# Designing a minibinder against SdhE

The binder covers a mostly helical surface of FAD assembly factor SdhE from Rhodospirillales. A helix near the target's N terminus presents several arginines and a phenylalanine, the following loop adds a histidine and another arginine, and a neighboring stretch supplies acidic residues and prolines. No assay lies behind this account: all structures and outcomes are computed predictions.

Target sequence: MDARRRRILFRARHRGTHETDLLVGGFVAETIGTLDEAGLDALEAVLELPDPDLFDWLTGRRAVPAEAETPMLRAMVDWTQARRGAGRG

Starting binder, 88 residues: SALALLEKIFNKMDPEYIEEMARYFPSKERGSDFGKLVKKFTVDDLKDILDELDVEYDEVDEDDEDSIEEIRDMAYYYAFGYLYRRRQ

The predicted pose of the binder on its target:
């Protein structure tokens, strides 16, 4: 894996809280190998969002506001929701 | 040493601000004196920090900005984490 992808994955997995590391890091680890440069740019933009907002959106505590919607953020939210739905019991 | 300089800055920082930094991804905190000092370190300084903390890292390509930023992010993260845990 090239240095850009390694840097992005490192930042995704070291967010400062265990659950944020798992959710954000998990999505990035699964998807980063297939992204082109535009996809990596979009991913970095999502990773710069405030973690409290990002965590609330990923867990469904708050809806993603229309002005924050991007395809990459939506993909991350959908991935997280699918995993939480699968783990419900 | 580079880690000792970071420790001096860390010890002067507002404890409430340190707790806020610990809650967020450290590389997002770019305006702190801690973050500003890490940005000024050479690749050798960054390696010295990681070596002192016994953290492994990939070979650095100094012609590749992403390679340099990877080791900078690592040095920032592990130094902050080390100093934060010692304060606990």
């Amino acid at each position: 894996m090239d240095a850009r992808r390694r840097r992005i994955l490192f930042r995704a997995r070291h967010r400062g809280t265990h659950e944020t590391d798992l959710l954000v890091g998990g999505f990035v680890a699964e998807t980063i190998g297939t992204l082109d440069e535009a996809g990596l740019d979009a991913l970095e933009a999502v990773l710069e969002l405030p973690d409290p907002d990002l965590f609330d959106w990923l867990t469904g505590r708050r809806a993603v506001p229309a002005e924050a919607e991007t395809p990459m953020l939506r993909a991350m939210v959908d991935w997280t929701q699918a995993r939480r739905g699968a783990g419900r019991g | 040493s580079a880690l000792a300089l970071l420790e001096k800055i860390f010890n002067k920082m507002d404890p409430e601000y340190i707790e806020e930094m610990a809650r967020y991804f450290p590389s997002k905190e770019r305006g702190s004196d801690f973050g500003k000092l890490v940005k000024k370190f050479t690749v050798d300084d960054l390696k010295d920090i990681l070596d002192e903390l016994d953290v492994e890292y990939d070979e650095v390509d100094e012609d590749d900005e992403d390679s340099i930023e990877e080791i900078r992010d690592m040095a920032y993260y592990y130094a902050f984490g080390y100093l934060y845990r010692r304060r606990q």

Each candidate makes mutations in the working design, meaning the best binder so far, and is compared with it.

## 1. Asp73Glu

Would Asp73Glu be expected to raise or lower binding relative to the starting design?

Lower it, most likely. In binder helix 6, Asp73 rests against target Phe10 and Arg11. Glutamate keeps the charge and adds a methylene group, yet the candidate has no reliably predicted binding position. This suggests that side-chain length matters here. Asp73 stays.

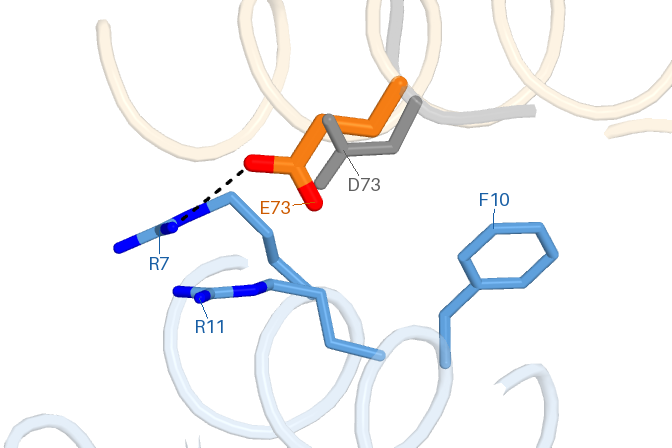
Asp73Glu beside target Arg7, Phe10 and Arg11, with the old side chain gray, the new one orange and target residues blue. Dashes in these pictures mark polar contacts in a single prediction; the description keeps to bonds found in a majority of the models.

## 2. Ser27Glu, Lys28Met, Asp73His

Which is predicted to bind more tightly, the working design or the candidate with Ser27Glu, Lys28Met and Asp73His?

The working design, by far. In binder helix 3, Ser27 grazes target Arg11. Binder Lys28 forms a salt bridge to target Asp51, touches Glu48 and hydrogen-bonds to the Leu49 backbone, though it lies near positive Arg15. Methionine cannot make those polar bonds, and histidine removes the negative charge at 73. Either could explain why the candidate cannot be placed confidently.

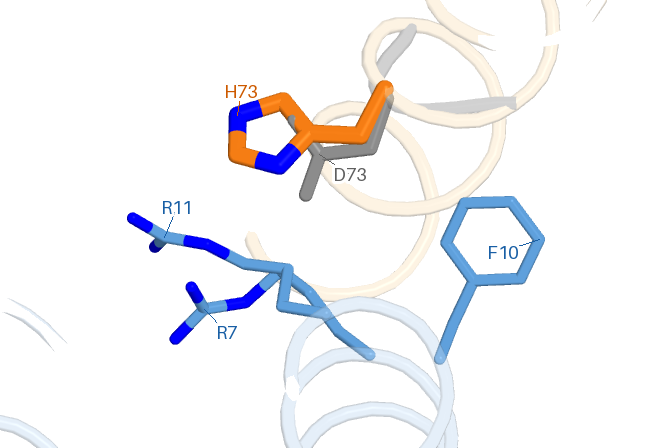
Asp73His, laid onto the earlier design's pose, with target Arg7, Phe10 and Arg11.

## 3. Glu69Lys, Glu70Asp

Would Glu69Lys with Glu70Asp hurt the binder's grip?

Yes, predicted binding weakens greatly. In binder helix 6, Glu69 skims target Arg7, while Glu70 lies against it and pairs with target Arg6. No dependable complex emerges after the change. Lysine may be repelled by the arginines, and the shorter aspartate may pack less well, but their effects cannot be separated.

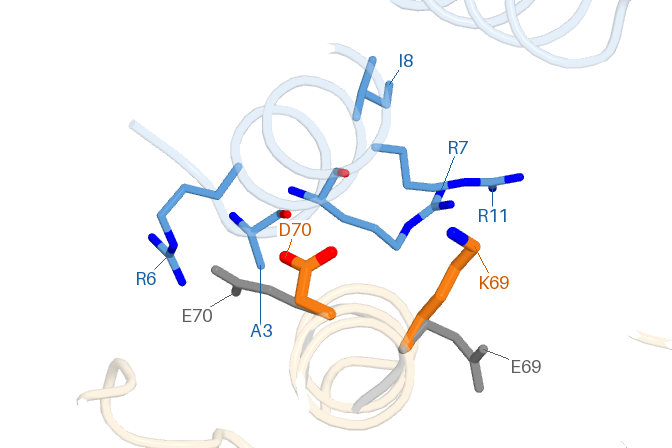
Glu70Asp and Glu69Lys, laid onto the earlier pose, with target Arg6, Arg7 and Arg11.

## 4. Asp66Arg, Glu69Asp

Does Asp66Arg with Glu69Asp enhance binding?

No, it is predicted to reduce binding sharply. Asp66, also in binder helix 6, contacts target Ala3 and Arg4 and forms a salt bridge with Arg7. Putting an arginine among these positive charges plausibly causes repulsion. The candidate's placement is uncertain, however, and shortening binder residue 69 may contribute.

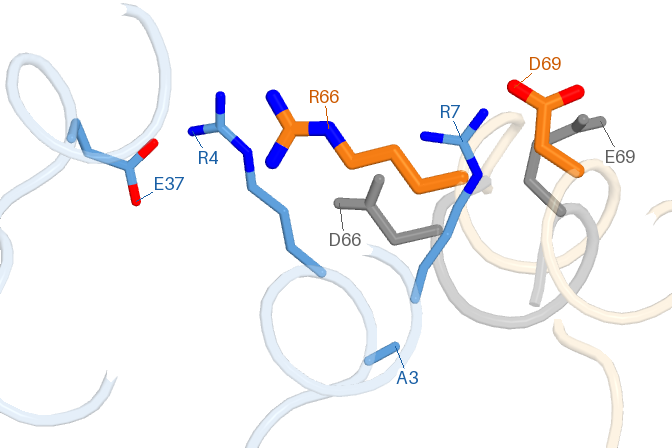
Asp66Arg and Glu69Asp with target Ala3, Arg4 and Arg7.

## 5. Asp73Tyr

Does the Asp73Tyr candidate bind less well than the working design?

Yes, far less well in the prediction, which finds no convincing bound arrangement. A bulky neutral ring replaces the small acid beside target Phe10 and Arg11. Taken with the glutamate result, this suggests that the site suits a short side chain, probably a negatively charged one.

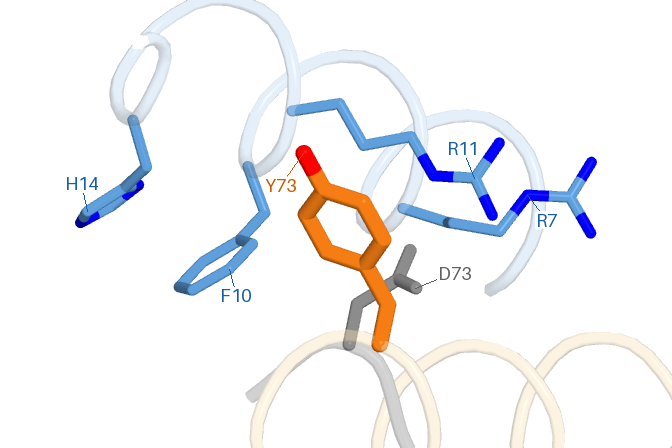
Asp73Tyr with target Arg7, Phe10, Arg11 and His14.

## 6. Arg30Glu, Asp66Ser

Is Arg30Glu with Asp66Ser bad news for binding?

Yes, predicted binding suffers badly. Arg30 in binder helix 3 sits near target Arg11, so reversing its charge looks helpful on paper. Serine at 66, meanwhile, gives up the salt bridge to target Arg7 and offers little packing surface in exchange. With no trustworthy structure for the candidate, neither mutation can be singled out. The starting binder remains the working design.

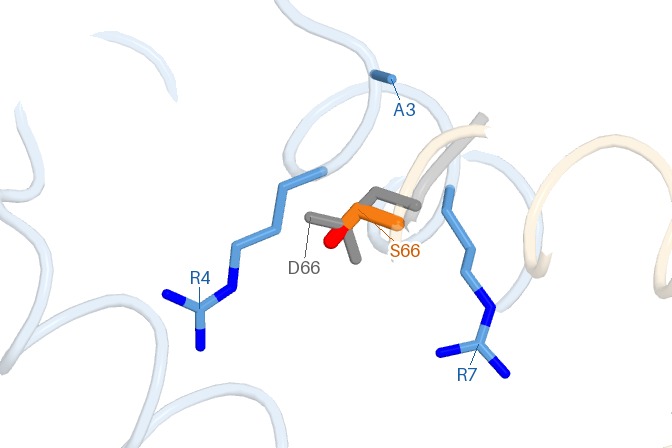
Asp66Ser with target Ala3, Arg4 and Arg7.

## 7. Asp66Tyr

Would Asp66Tyr be expected to raise or lower binding?

Raise it, most likely. Tyrosine keeps the contacts with target Ala3 and Arg4 and adds a hydrogen bond to Arg4. The salt bridge from position 66 disappears, but target Arg7 now pairs with binder Asp73 and rests against binder Glu69, although binder Arg30 also comes close with its like charge. The ring's broad surface and the rearranged contacts apparently outweigh the costs. This candidate becomes the working design.

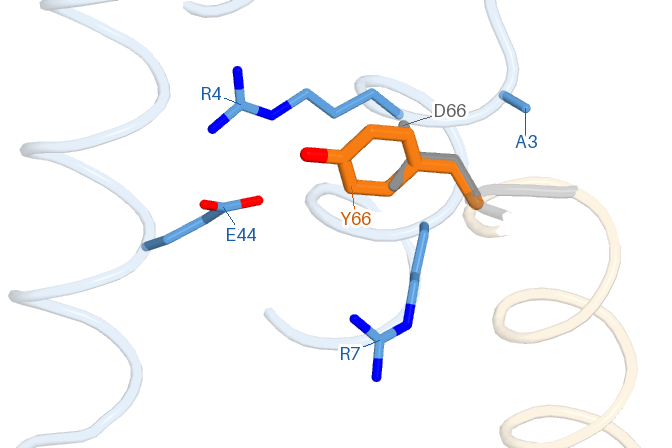
Asp66Tyr with target Ala3, Arg4, Arg7 and Glu44.

## 8. Glu69Tyr, Glu70Tyr, Tyr77Gln

Which binds more tightly, the working design or the candidate with Glu69Tyr, Glu70Tyr and Tyr77Gln?

The working design, by a wide predicted margin. Its two glutamates contact target Arg7, with Glu70 also bridging to target Arg6. Farther along binder helix 6, Tyr77 lies against target Phe10 and His14. The candidate docks only uncertainly, and lost charge, added bulk or the missing ring at 77 could each be responsible.

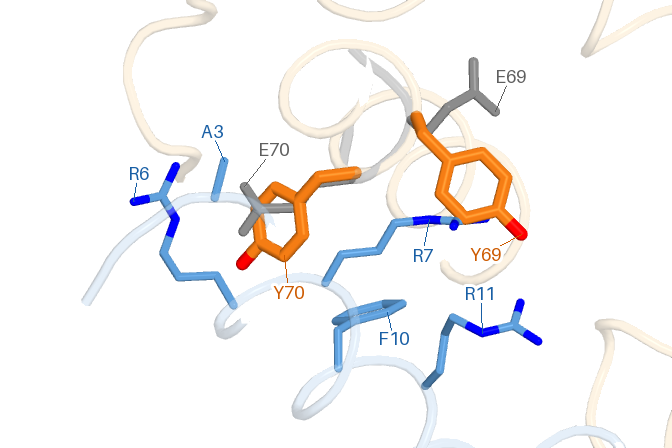
Glu70Tyr and Glu69Tyr, laid onto the earlier pose, with target Arg6, Arg7 and Phe10.

## 9. Tyr66Asp, Glu70Tyr, Asp73Tyr

Would Tyr66Asp, Glu70Tyr and Asp73Tyr together loosen the binder's grip?

Yes, computed binding is much weaker, and the new contacts are unresolved. The candidate undoes the favorable mutation at 66 and removes the acids that bridge from 70 to target Arg6 and from 73 to target Arg7 and Arg11. The earlier single mutations at 66 and 73 already point to a loss, so little can be learned about position 70.

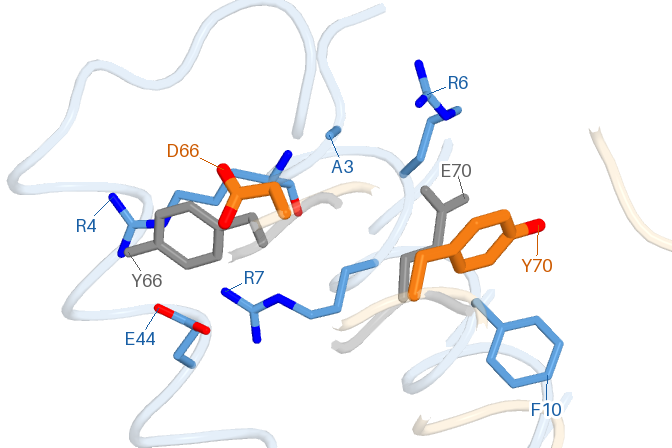
Tyr66Asp and Glu70Tyr with target Arg4, Arg6, Arg7 and Phe10.

## 10. Pro26Gln

Does Pro26Gln enhance binding?

No, predicted binding falls steeply. Pro26 in binder helix 3 only brushes target His14. Glutamine reaches target Arg11, His14 and Arg15 and hydrogen-bonds to the His14 backbone. The binder also shifts, and its Arg30 is no longer close to target Arg7. These contacts look favorable and do not explain the loss. The candidate is set aside.

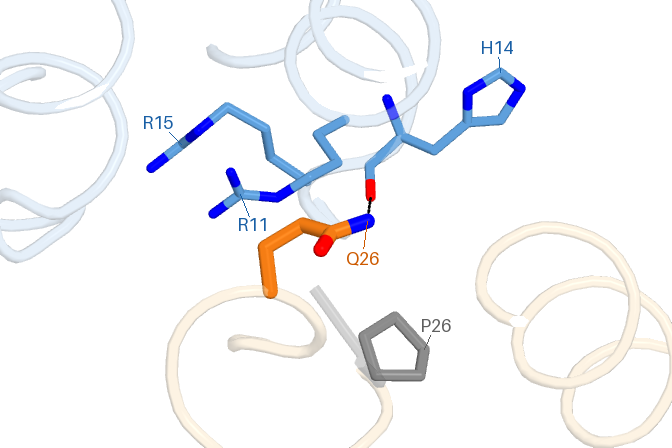
Pro26Gln, with the old binder laid onto the new pose, beside target Arg11, His14 and Arg15.

## 11. Phe25Gln, Ser27Asn

Does the candidate with Phe25Gln and Ser27Asn bind less well than the working design?

Yes, it is predicted to. In helix 3 of the working design, Phe25 makes a backbone-to-backbone hydrogen bond with target Arg15, and Ser27 hydrogen-bonds to target Arg11. Afterward, binder Gln25 simply leans on Arg15, while Asn27 grazes target Arg11, Arg15 and Leu47. The lost hydrogen bonds may contribute, though neither mutation is tested alone.

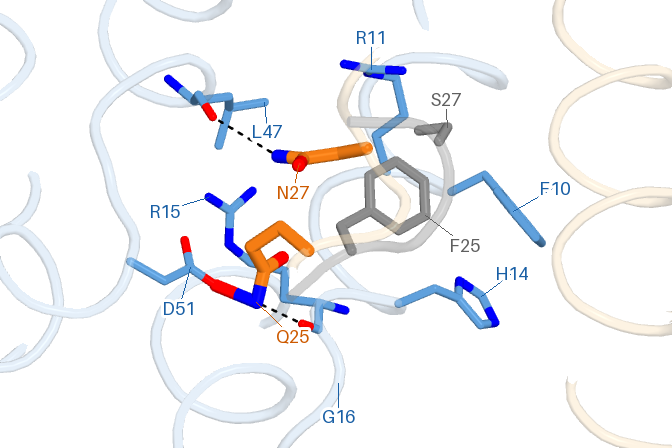
Phe25Gln and Ser27Asn with target Arg11, Arg15 and Leu47.

## 12. Ser67Glu

Is Ser67Glu bad news for binding?

Yes, modelled binding drops a long way, leaving the binder's position in doubt. Ser67 in binder helix 6 makes only glancing contact with target Ala3, which does little to explain such a loss. Perhaps glutamate is too large for the space. Ser67 is retained.

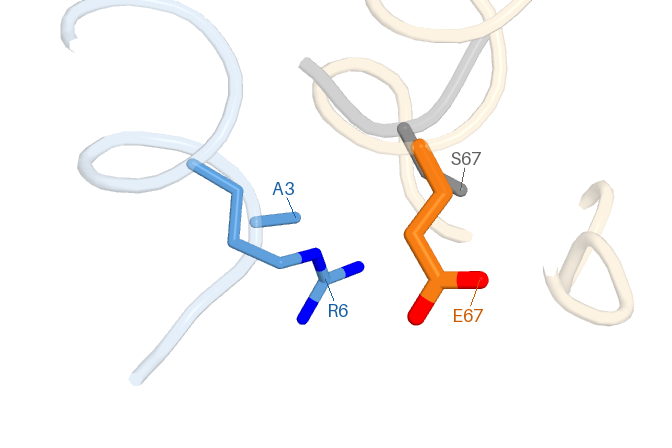
Ser67Glu with target Ala3 and Arg6.

## 13. Pro26Gln, Asp54Gly, Asp58Glu

Would Pro26Gln, Asp54Gly and Asp58Glu together be expected to raise or lower binding?

Raise it, most likely. Binder Gln26 again meets target Arg11, His14 and Arg15 and bonds to the His14 backbone, now adding a hydrogen bond to Arg11. Binder loop residue 54 has no persistent target contact before or after. Loop residue 58 stays against target Arg6 but loses its salt bridge.

Since Pro26Gln alone fares so poorly, one or both loop mutations must matter, perhaps by letting the binder settle differently. All three enter the working design.

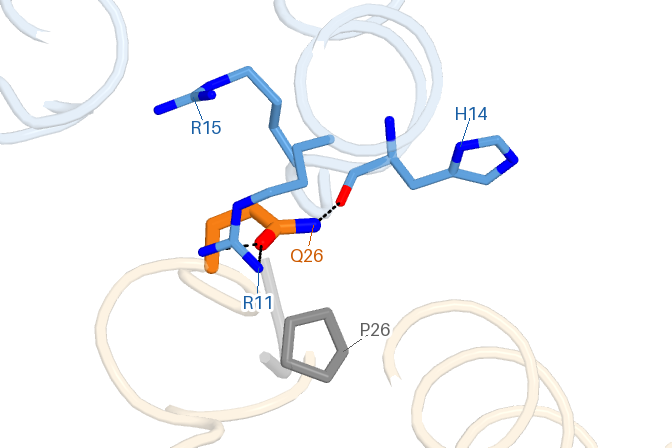
Pro26Gln beside target Arg11, His14 and Arg15, with the old binder laid onto the new pose.

## 14. Tyr77Asn

Which binds more tightly, the Tyr77Asn candidate or the working design?

The working design is predicted to bind far more tightly. Its Tyr77 ring lies against target Phe10 and His14, a surface that small, polar asparagine probably cannot cover. No reliable complex is found, just as with the earlier combination containing Tyr77Gln. Here the loss can be assigned to position 77 alone.

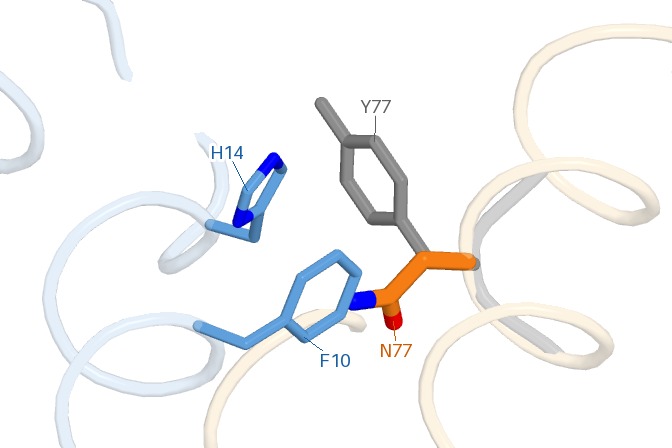
Tyr77Asn, laid onto the earlier pose, with target Phe10 and His14.

## 15. Tyr24Asn

Would Tyr24Asn hurt the binder's grip?

No, predicted binding holds about steady. Tyr24, in a binder loop, touches target Asp51 and Pro52. Asparagine keeps only the Pro52 contact, and binder Asp73 loses its salt bridge to target Arg11. This ring appears much more dispensable than the one at 77, but without a gain the working design keeps Tyr24.

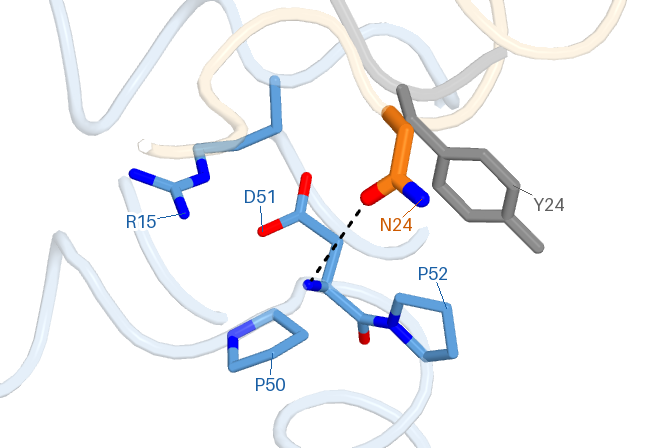
Tyr24Asn with target Arg15, Pro50, Asp51 and Pro52.

## 16. Phe25Leu, Glu70Leu

Does Phe25Leu with Glu70Leu enhance binding?

Yes, it enhances predicted binding. Leucine at 70 gives up the salt bridge to target Arg6 but keeps contact with Arg7 and reaches Phe10. Leucine at 25 loses the backbone bond to target Arg15 and scarcely meets it, while binder Gln26 gains a hydrogen bond to the target's Arg11 backbone. Nonpolar contact with Phe10 and better seating of Gln26 are both plausible causes. The pair is carried forward.

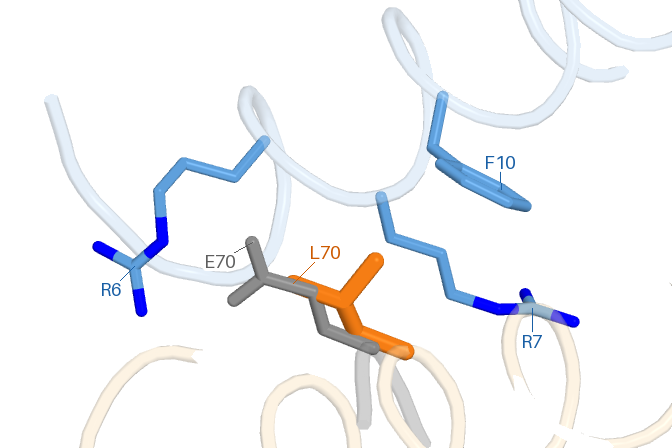
Glu70Leu with target Arg6, Arg7 and Phe10.

## 17. Arg30Val, Tyr66Arg, Leu70Phe

Does the candidate with Arg30Val, Tyr66Arg and Leu70Phe bind less well than the working design?

Yes, much less well by prediction. Binder residue 30 loses its faint contact with target Glu48. Arginine at 66 loses the contact with target Ala3 and the hydrogen bond to Arg4, placing a like charge beside Arg4 instead. Phenylalanine at 70 touches target Arg6 as well as Arg7 and Phe10.

Elsewhere, binder Glu69 gains a salt bridge to target Arg7, but Gln26 loses its bond to the target's Arg11 backbone. Repulsion at 66 would fit candidate 4 too, though neither candidate isolates it. The working design stands.

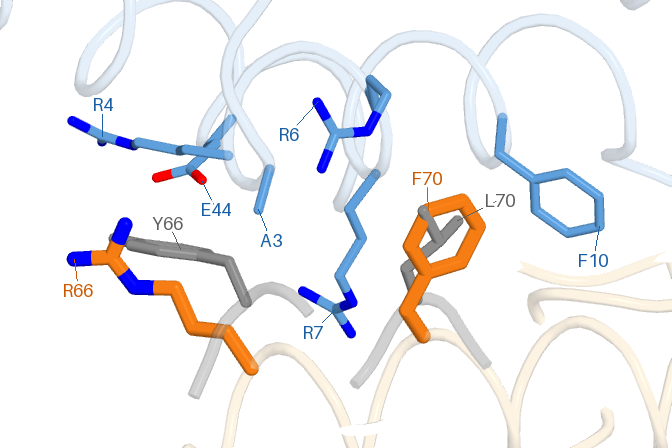
Leu70Phe and Tyr66Arg with target Arg4, Arg6, Arg7 and Phe10.

## The resulting design

Candidate 16 is the best overall and is predicted to bind far better than the start. It carries Phe25Leu, Pro26Gln, Asp54Gly, Asp58Glu, Asp66Tyr and Glu70Leu.

Final sequence: SALALLEKIFNKMDPEYIEEMARYLQSKERGSDFGKLVKKFTVDDLKDILDELGVEYEEVDEDDEYSIELIRDMAYYYAFGYLYRRRQ

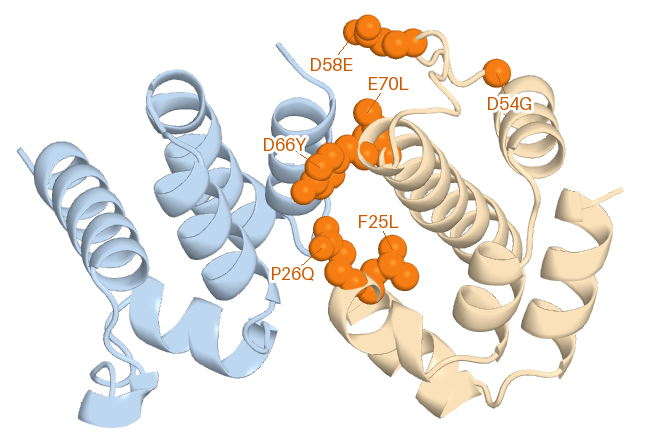
The final complex, with the target pale blue, the binder pale orange and side chains that differ from the start as orange spheres.

## What SdhE wants from a binder

The predictions favor nonpolar and aromatic side chains around target Phe10, supplied by binder Leu70, Met74, Tyr77 and Tyr78. The evidence is strongest for Tyr77, which also covers target His14; positions 74 and 78 are untested. Along the same binder helix, they favor tyrosine at 66 against target Ala3 and Arg4, and a short acid at 73 pairing with target Arg7 and Arg11.

In binder helix 3, Gln26 hydrogen-bonds to the backbone of target Arg11 and His14, while Glu29 pairs with target Arg11. Glutamine at 26 is favored only in company with the loop mutations at 54 and 58. Binder position 24 tolerates a smaller polar residue.

The predictions argue against enlarging binder Asp73, shrinking Tyr77 or placing glutamate at 67. Less directly, they disfavor positive charge at 66 or 69 and aromatic rings at 70. Despite the target's many arginines, an acid is not always the preferred partner: the favored design keeps the salt bridges at 73 and trades those at 66 and 70 for uncharged side chains that fit against the surface.